# Fitting an antibody Fv to a charged helical face of shikimate kinase

The site on shikimate kinase posed a problem of mixed chemistry. Its helices placed basic side chains and a glutamate around a small hydrophobic patch, while an adjoining loop offered a histidine, a proline and exposed backbone. A binder covering this surface had to compensate for the water it displaced from the polar groups.

Target sequence: MDLVVVNFMEDNQAGVSRLISEFLHRPVTDLNQEIVNLSGQTMDELTMSRGEENLRQIEHDVFGAKLAERNVVLTAPSHVLTRYENLKMLQETGAFVVVLKDQKNADKTFEAMLEQNFGHDRMIDAAELSTKEAARRVAACWSTQKAA

Starting Fv: VH: EVQLQESGPSLVKPSQTLSLTCSVTGDSIRNGWWSWIRKFPGNKLEYMGYIHSSGSTYYHPSLKSRISITRDTSKNQHYLQLSSVTTEDTATYYCANGQGSYWGEGTLVTVSA VL: DIVLTQSPATLSVTPGDSVSLSCRASQSVDELLHWYQQKSHESPRLLIKYADERASGIPSRFSGSGSGTDFTLSINSVETEDFGMYFCQQRLQPPFTFGGGTKLEIK

Folding the sequences together gives this model.
Amino acid sequence: MDLVVVNFMEDNQAGVSRLISEFLHRPVTDLNQEIVNLSGQTMDELTMSRGEENLRQIEHDVFGAKLAERNVVLTAPSHVLTRYENLKMLQETGAFVVVLKDQKNADKTFEAMLEQNFGHDRMIDAAELSTKEAARRVAACWSTQKAA
Amino acid sequence: EVQLQESGPSLVKPSQTLSLTCSVTGDSIRNGWWSWIRKFPGNKLEYMGYIHSSGSTYYHPSLKSRISITRDTSKNQHYLQLSSVTTEDTATYYCANGQGSYWGEGTLVTVSA
Amino acid sequence: DIVLTQSPATLSVTPGDSVSLSCRASQSVDELLHWYQQKSHESPRLLIKYADERASGIPSRFSGSGSGTDFTLSINSVETEDFGMYFCQQRLQPPFTFGGGTKLEIK
Repeated sequence: MDLVVVNFMEDNQAGVSRLISEFLHRPVTDLNQEIVNLSGQTMDELTMSRGEENLRQIEHDVFGAKLAERNVVLTAPSHVLTRYENLKMLQETGAFVVVLKDQKNADKTFEAMLEQNFGHDRMIDAAELSTKEAARRVAACWSTQKAA
Repeated sequence: EVQLQESGPSLVKPSQTLSLTCSVTGDSIRNGWWSWIRKFPGNKLEYMGYIHSSGSTYYHPSLKSRISITRDTSKNQHYLQLSSVTTEDTATYYCANGQGSYWGEGTLVTVSA
Repeated sequence: DIVLTQSPATLSVTPGDSVSLSCRASQSVDELLHWYQQKSHESPRLLIKYADERASGIPSRFSGSGSGTDFTLSINSVETEDFGMYFCQQRLQPPFTFGGGTKLEIK
């Protein structure tokens, strides 16, 4: 079963990804880092060289490829799920989804939609959490569901 | 009471392959990451690489052409091979778990003609 | 590679003094910084994990702080057993590099 972490938090994506990997003892794919690795360019360079629309298509293609793999742990920024095709792929693969919310400046309509799709117990309020506290909550959520 | 112990030759000639074994007791190498680190004369530590229980490996870019980290889960051991050694590879070699909470005693390896 | 710069290189103190050791990263490592102690003829010993969490069995006189690029290991009332080398290690991205170390020695 795949674990997919949808992260609303700014500027902690790499730290969250590494800590989840360490706490679960599993390799974690950070979607942005995977795109950087495959292209050899930073996200800013890709935006400038390819444009935003092409970058969103690259995100879609990489997201889908990683979801097709077995037993993947994938972390992604929340904007990836604003594209309907990505949300559909996530629902259809049966992945275990956890959402790290940012109550301070989150799009409440988008957060509510995610809660309806994945359940209240998959939503972690991370606005007041440090990077390691957020990662610990994700690891605990996953471990509890595996035991059930 | 997790314990790690390095073993292998203490003297290796230039151009040969350095081969070390890490034996683990009190935990299973079927879980998590298992790392090799070395300490040069002058107290400089270098992270060499790891093997994950999935079989995935990471190698330091400066060593990538010469290093291999492998495992035997039935013996609960993991291994370091470093080919084409020079005197600059003289160091104390440690194995450790991925989090760095358990380290072997270390083994001094001297590369000399 | 992320470079970690430790300062001072050597710190001479009398037992009972309180001290702070610095580790500065070339780029943000978030909270993913460990501190190790290594005494002569011993293996490294994990002291502080993830910037501020004492590892199991570590006395309360050791504490860590910081996030991002600037980190501090503090030793409140140094004891004779504390003399030796101290290393920081970043764990954000491989290679998981170490700092050059601080030697804590008796004055």

Every structure and binding outcome here was a computed prediction, and none was measured. Binder residues are marked HC (heavy chain) or LC (light chain) and numbered sequentially along each chain; unmarked residues belong to the target. Each candidate was made from the parent, the best design at that point.

In the starting model, the HC loops met the target between S21 and P27. The LC loops covered the helix from A14 to F23 and reached T131, K132 and R136 on another helix.

## The target loop and the basic side chains

HC S54Y/LC F96L scored about level with the parent. In CDR-H2, the tyrosine lay against R26 and P27, where serine had only grazed P27. In CDR-L3, leucine gave up most of the phenylalanine's contact with R18. A gain and a loss may have cancelled, but neither substitution was tested alone, and neither was kept.

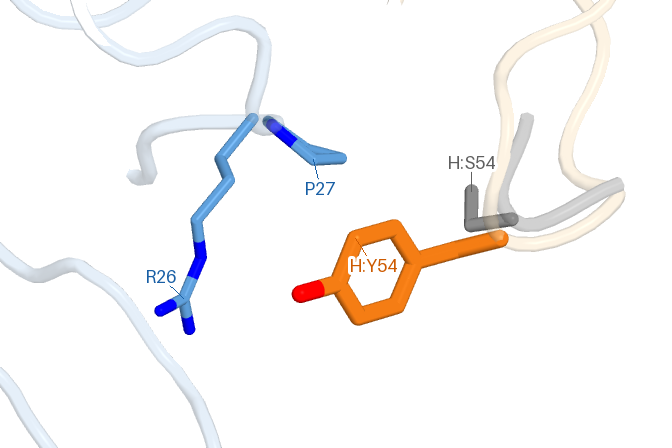
HC S54Y beside R26 and P27, with the old side chain in gray, the new one in orange and target residues in blue. Only one of the repeated predictions is pictured each time, with dashes for its possible hydrogen bonds; the text follows the consensus of the predictions, so the two can differ.

LC E53Y/P94G scored below the parent. The CDR-L2 glutamate had formed salt bridges with K132 and R136, whereas tyrosine only rested against K132. Glycine in CDR-L3 lost the proline's faint contact with R18. The missing charge pairs seemed the likelier cause, although a more flexible loop could also have contributed.

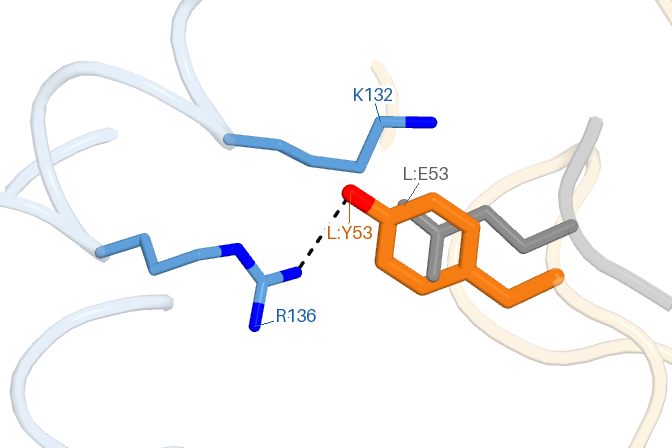
LC E53Y with target K132 and R136.

HC Q99G, in CDR-H3, scored much the same as the parent and was not retained. Glutamine had made hydrogen bonds to H25 and the backbone of E22, while glycine made no lasting contact. Those bonds apparently added little, perhaps because water could serve the same groups about as well.

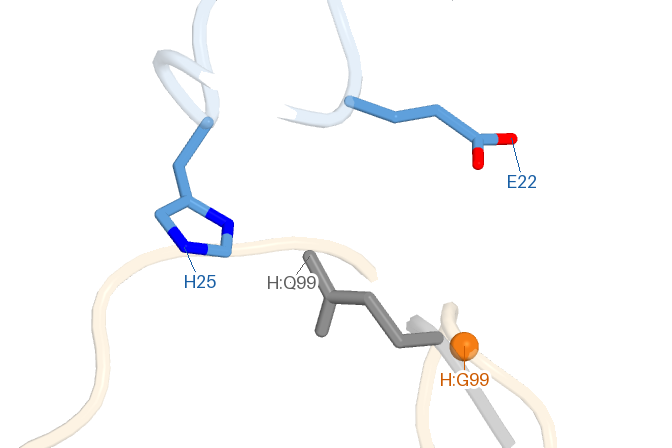
HC Q99G with target E22 and H25.

LC F96D scored above the parent and was carried forward. The CDR-L3 phenylalanine had leaned against R18, and aspartate replaced that contact with a salt bridge, which probably suited the positive guanidinium group better. The backbone of LC R91 also gained a hydrogen bond to R18, though that bond had appeared in earlier candidates without any improvement.

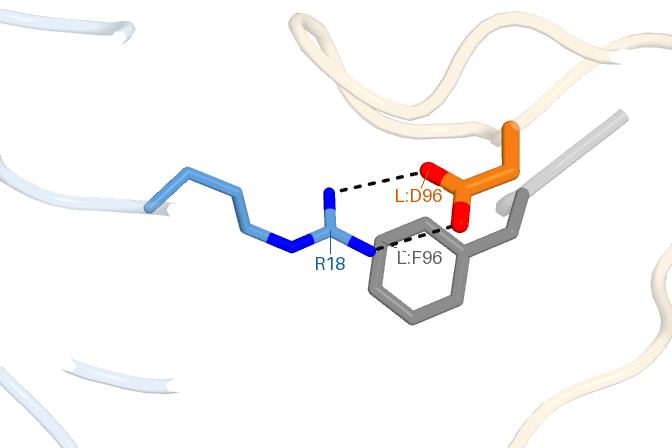
LC F96D beside target R18.

## CDR-L2 across the helices

LC E53K scored far below the new parent. The glutamate had bridged to K132 and R136, and lysine would have set a positive charge beside both. Repulsion was a reasonable inference, but the candidate could not be placed reliably on the target, so its contacts remained unknown.

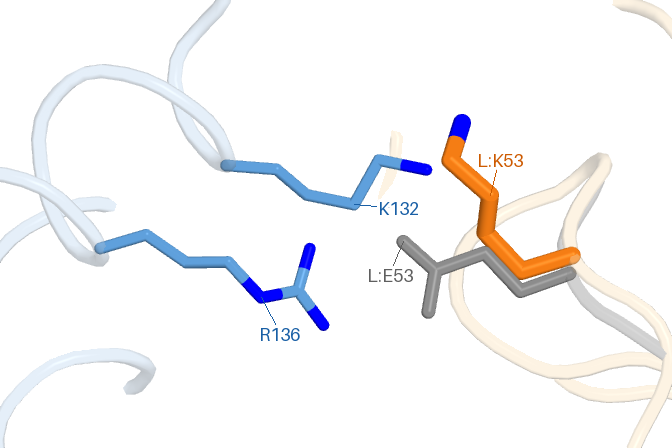
LC E53K laid onto the parent's pose, near K132 and R136.

With LC E53L, the candidate scored below the parent. Leucine lay against K132 but could form neither salt bridge, and a new bridge from LC E31 to K132 did not make up the difference. Together with the tyrosine and lysine results, this suggested that the position needed negative charge more than nonpolar contact.

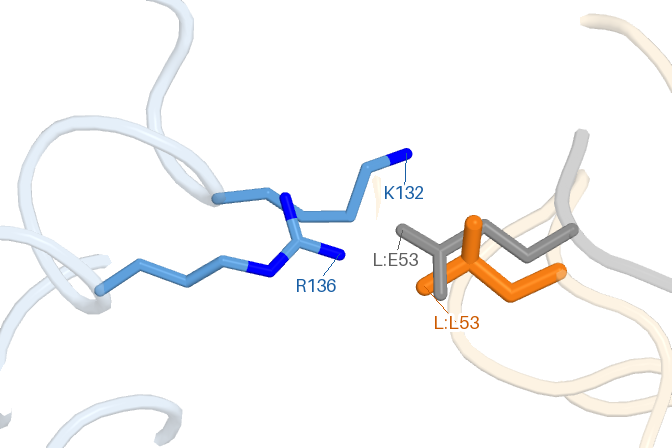
LC E53L with target K132 and R136.

LC Y50R, in the same loop, scored far below the parent. Tyrosine had covered L19, F23 and K132, with a hydrogen bond to E22 and another from its backbone to K132. No dependable model of the new complex emerged. Arginine presumably fitted the hydrophobic patch poorly and brought unwelcome charge near K132.

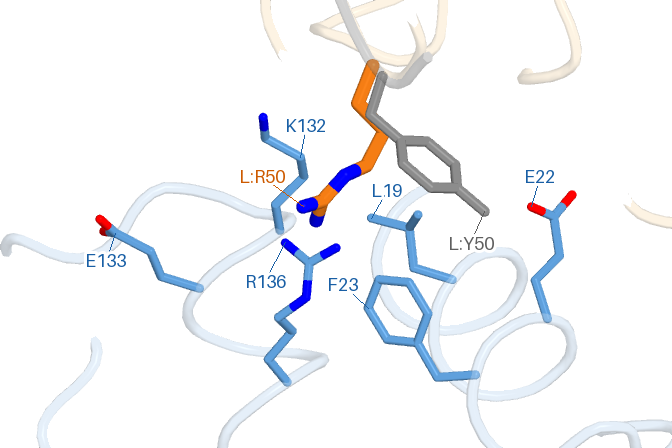
LC Y50R laid onto the parent's pose, among L19, E22, F23, K132, E133 and R136.

## CDR-H2 at the target loop

HC S54D scored above the parent and joined LC F96D in the design. Serine had no steady contact in this parent, and aspartate only brushed P27. Nearby, HC H52 gained contact with R26, while HC W33 shifted from H25 and R26 to E22. These contacts did not clearly explain the gain, although longer-range attraction to R26 was possible.

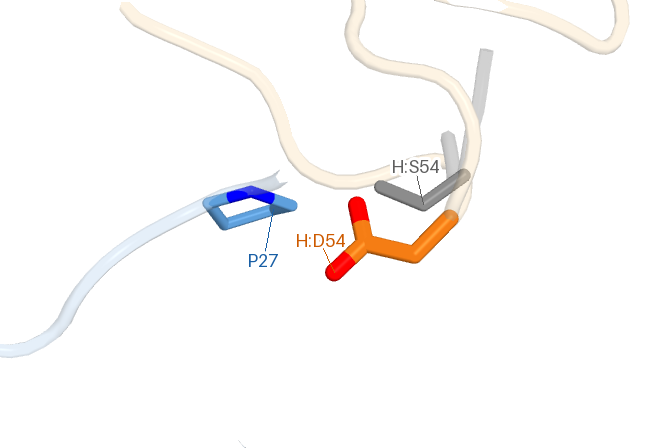
HC S54D beside target P27.

HC H52D scored far below that updated parent. Histidine had lain against both R26 and P27, but aspartate kept only P27, and LC E53 lost its packing against K132. The shorter side chain may have covered the loop less well, or its charge may have been poorly accommodated so close to HC D54.

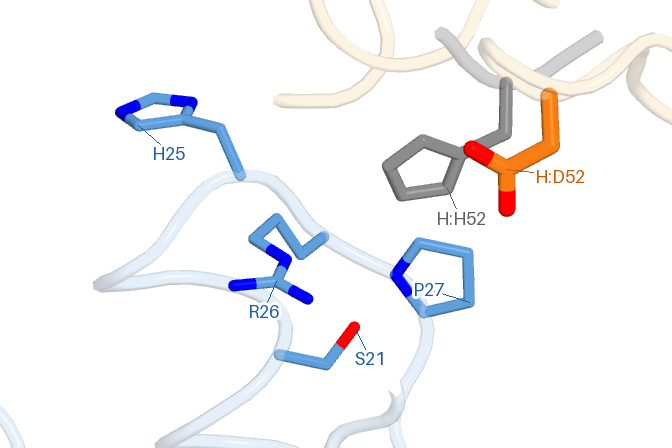
HC H52D with target S21, H25, R26 and P27.

## CDR-L3 around R18

The LC L92D candidate scored far below the parent. Leucine had made a nonpolar contact with A14, and the aspartate variant gave no trustworthy pose to inspect. A carboxylate probably paid a high price for shedding water beside an alanine. Being near R18 was evidently not enough to make an acid useful.

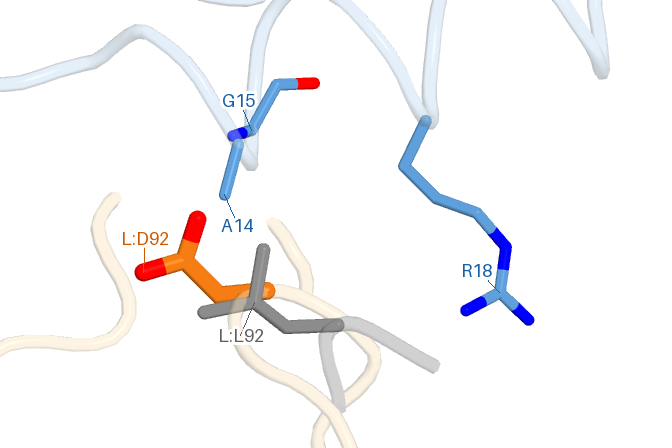
LC L92D with target A14, G15 and R18.

LC R91Y/D96V also scored far below the parent. LC R91 had formed a salt bridge with E22, despite lying near the like charge of R18, and tyrosine offered E22 only a hydrogen bond. Valine lost the aspartate's bridge to R18 and made no steady contact. Removing both charge pairs plausibly explained the drop, but their shares could not be separated.

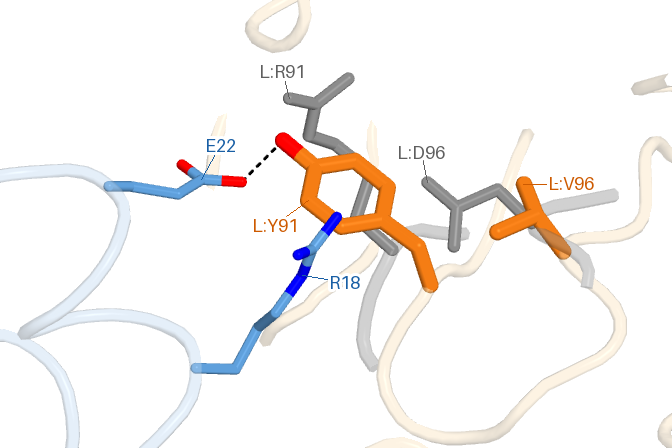
LC R91Y/D96V with target R18 and E22.

## CDR-H1 and its neighbours along the site

HC W33R/H52D scored above the parent, and both substitutions were carried forward. In CDR-H1, tryptophan had rested on E22; arginine instead hydrogen-bonded to the side chain and backbone of S21 and lay against H25. HC D52 contacted H25 as well as R26 and P27, while HC N31 and HC S53 gained hydrogen bonds to H25.

The same aspartate had scored far below this parent when introduced alone, so its effect depended on the residue at HC 33. Arginine may have balanced its charge, or removing the bulky indole may have let the loops settle closer. HC W33R was never tested alone.

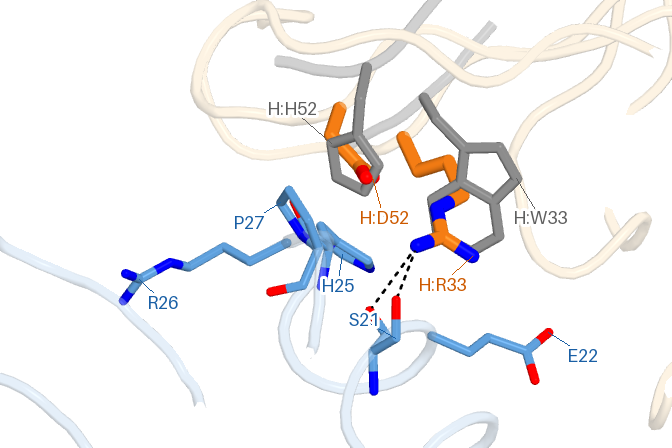
HC W33R/H52D with target S21, E22, H25, R26 and P27.

HC G32E/LC E53N scored far below the new parent. The CDR-H1 glutamate gained a hydrogen bond to H25, which glycine had scarcely reached, but HC N31 and HC R33 lost their contacts with that histidine. In CDR-L2, asparagine replaced both salt bridges with a hydrogen bond to K132. Either disturbance could have mattered, and the second matched earlier results at LC 53.

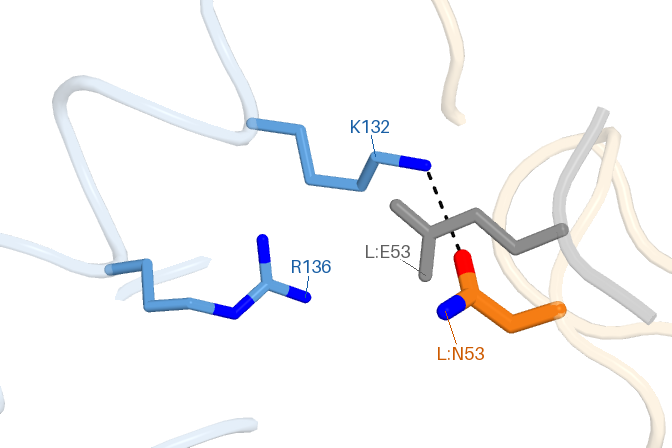
LC E53N with target K132 and R136.

The CDR-H2 pair HC D52W/S56L scored below the parent. Tryptophan touched the same loop residues as aspartate, and leucine settled against P27, which serine had only skimmed. However, HC R33 lost its bonds to S21, pairing with E22 and approaching the positive R18, and HC N31 lost its bond to H25. The added bulk seemed to cost more in polar geometry than it returned in packing.

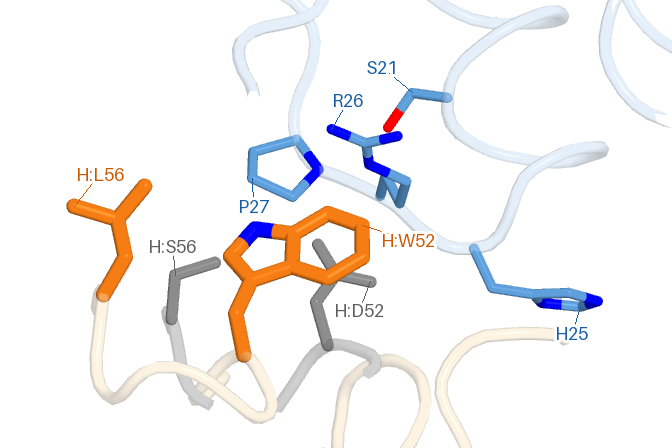
HC D52W/S56L with target S21, H25, R26 and P27.

HC R33I/LC L92I scored far below the parent. Isoleucine in CDR-H1 kept none of the arginine's contacts, and HC D52 drew away from H25 and R26. In CDR-L3, isoleucine touched A14 and G15 but lacked the leucine's backbone hydrogen bond to R18. The HC losses looked more serious, although the pair did not isolate them.

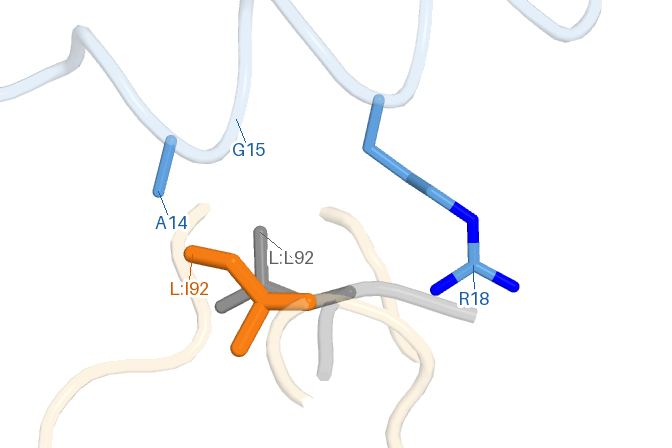
LC L92I with target A14, G15 and R18.

With HC R33K/D54R, the candidate scored far below the parent. Lysine kept the positive charge but lost the bonds to S21 and sat near R18. Arginine at HC 54 lay against P27, as aspartate did in this parent, but reversed a charge that had earlier been favored. Both the missing guanidinium group at HC 33 and that reversal may have contributed.

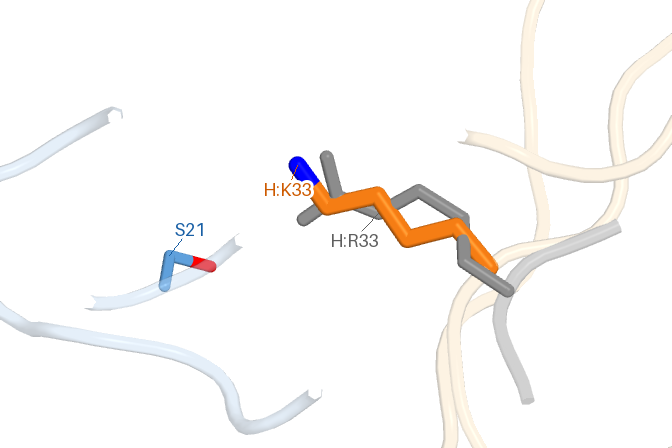
HC R33K beside target S21, with the parent laid onto the candidate's pose.

## The L19 and F23 patch

LC Y50H scored far below the parent. Histidine kept nearly all the contacts of the CDR-L2 tyrosine, including the hydrogen bond to E22, and lost only the packing against that glutamate. This local change hardly explained so large a drop. Farther away, HC R33 lost its bonds to S21 and HC N31 its bond to H25, suggesting that the smaller ring altered how the whole Fv sat.

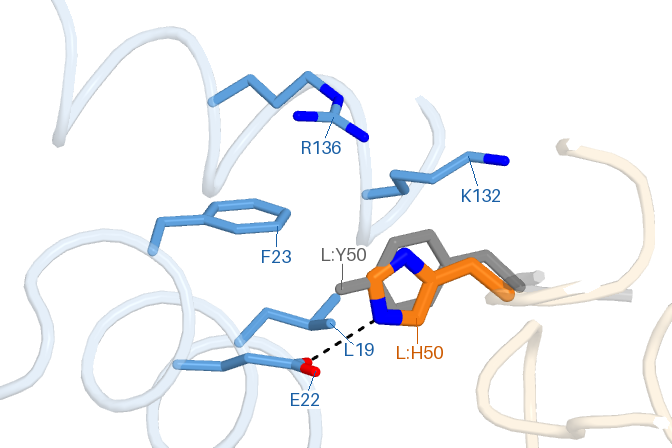
LC Y50H with target L19, E22, F23, K132 and R136.

## The whole interface

The best design combined HC W33R/H52D/S54D with LC F96D. It scored far above the starting Fv in predicted binding, and its interface was modelled with confidence.

Final Fv: VH: EVQLQESGPSLVKPSQTLSLTCSVTGDSIRNGRWSWIRKFPGNKLEYMGYIDSDGSTYYHPSLKSRISITRDTSKNQHYLQLSSVTTEDTATYYCANGQGSYWGEGTLVTVSA VL: DIVLTQSPATLSVTPGDSVSLSCRASQSVDELLHWYQQKSHESPRLLIKYADERASGIPSRFSGSGSGTDFTLSINSVETEDFGMYFCQQRLQPPDTFGGGTKLEIK

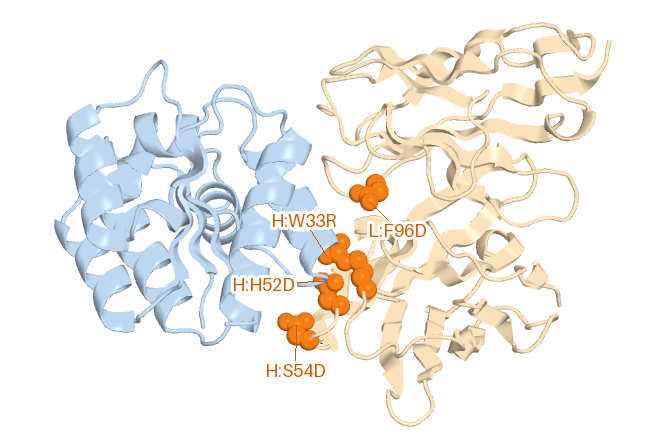
The final complex, with the target in pale blue, the binder in pale orange and side chains that differ from the start as orange spheres.

Along the helices, the predictions favored closely matched charges: an acid at LC 53 for K132 and R136, and an aspartate at LC 96 for R18. LC R91 paired with E22 and LC D52 with K132, although neither was tested alone. Nonpolar surfaces were best served by tyrosine at LC 50, over L19 and F23, and leucine at LC 92, against A14.

From S21 to P27, the predictions favored a cooperative polar arrangement, with arginine at HC 33 bonding to S21 and aspartates at HC 52 and HC 54 along the target loop. The side chain at HC 99 appeared dispensable in the starting design.

The changes to avoid were neutral or positive residues at LC 53, arginine or histidine at LC 50, aspartate at LC 92, and aspartate at HC 52 without its arginine partner. Once the HC hydrogen bonds to S21 and H25 had formed, every candidate that disturbed them scored lower, even when it added contacts elsewhere.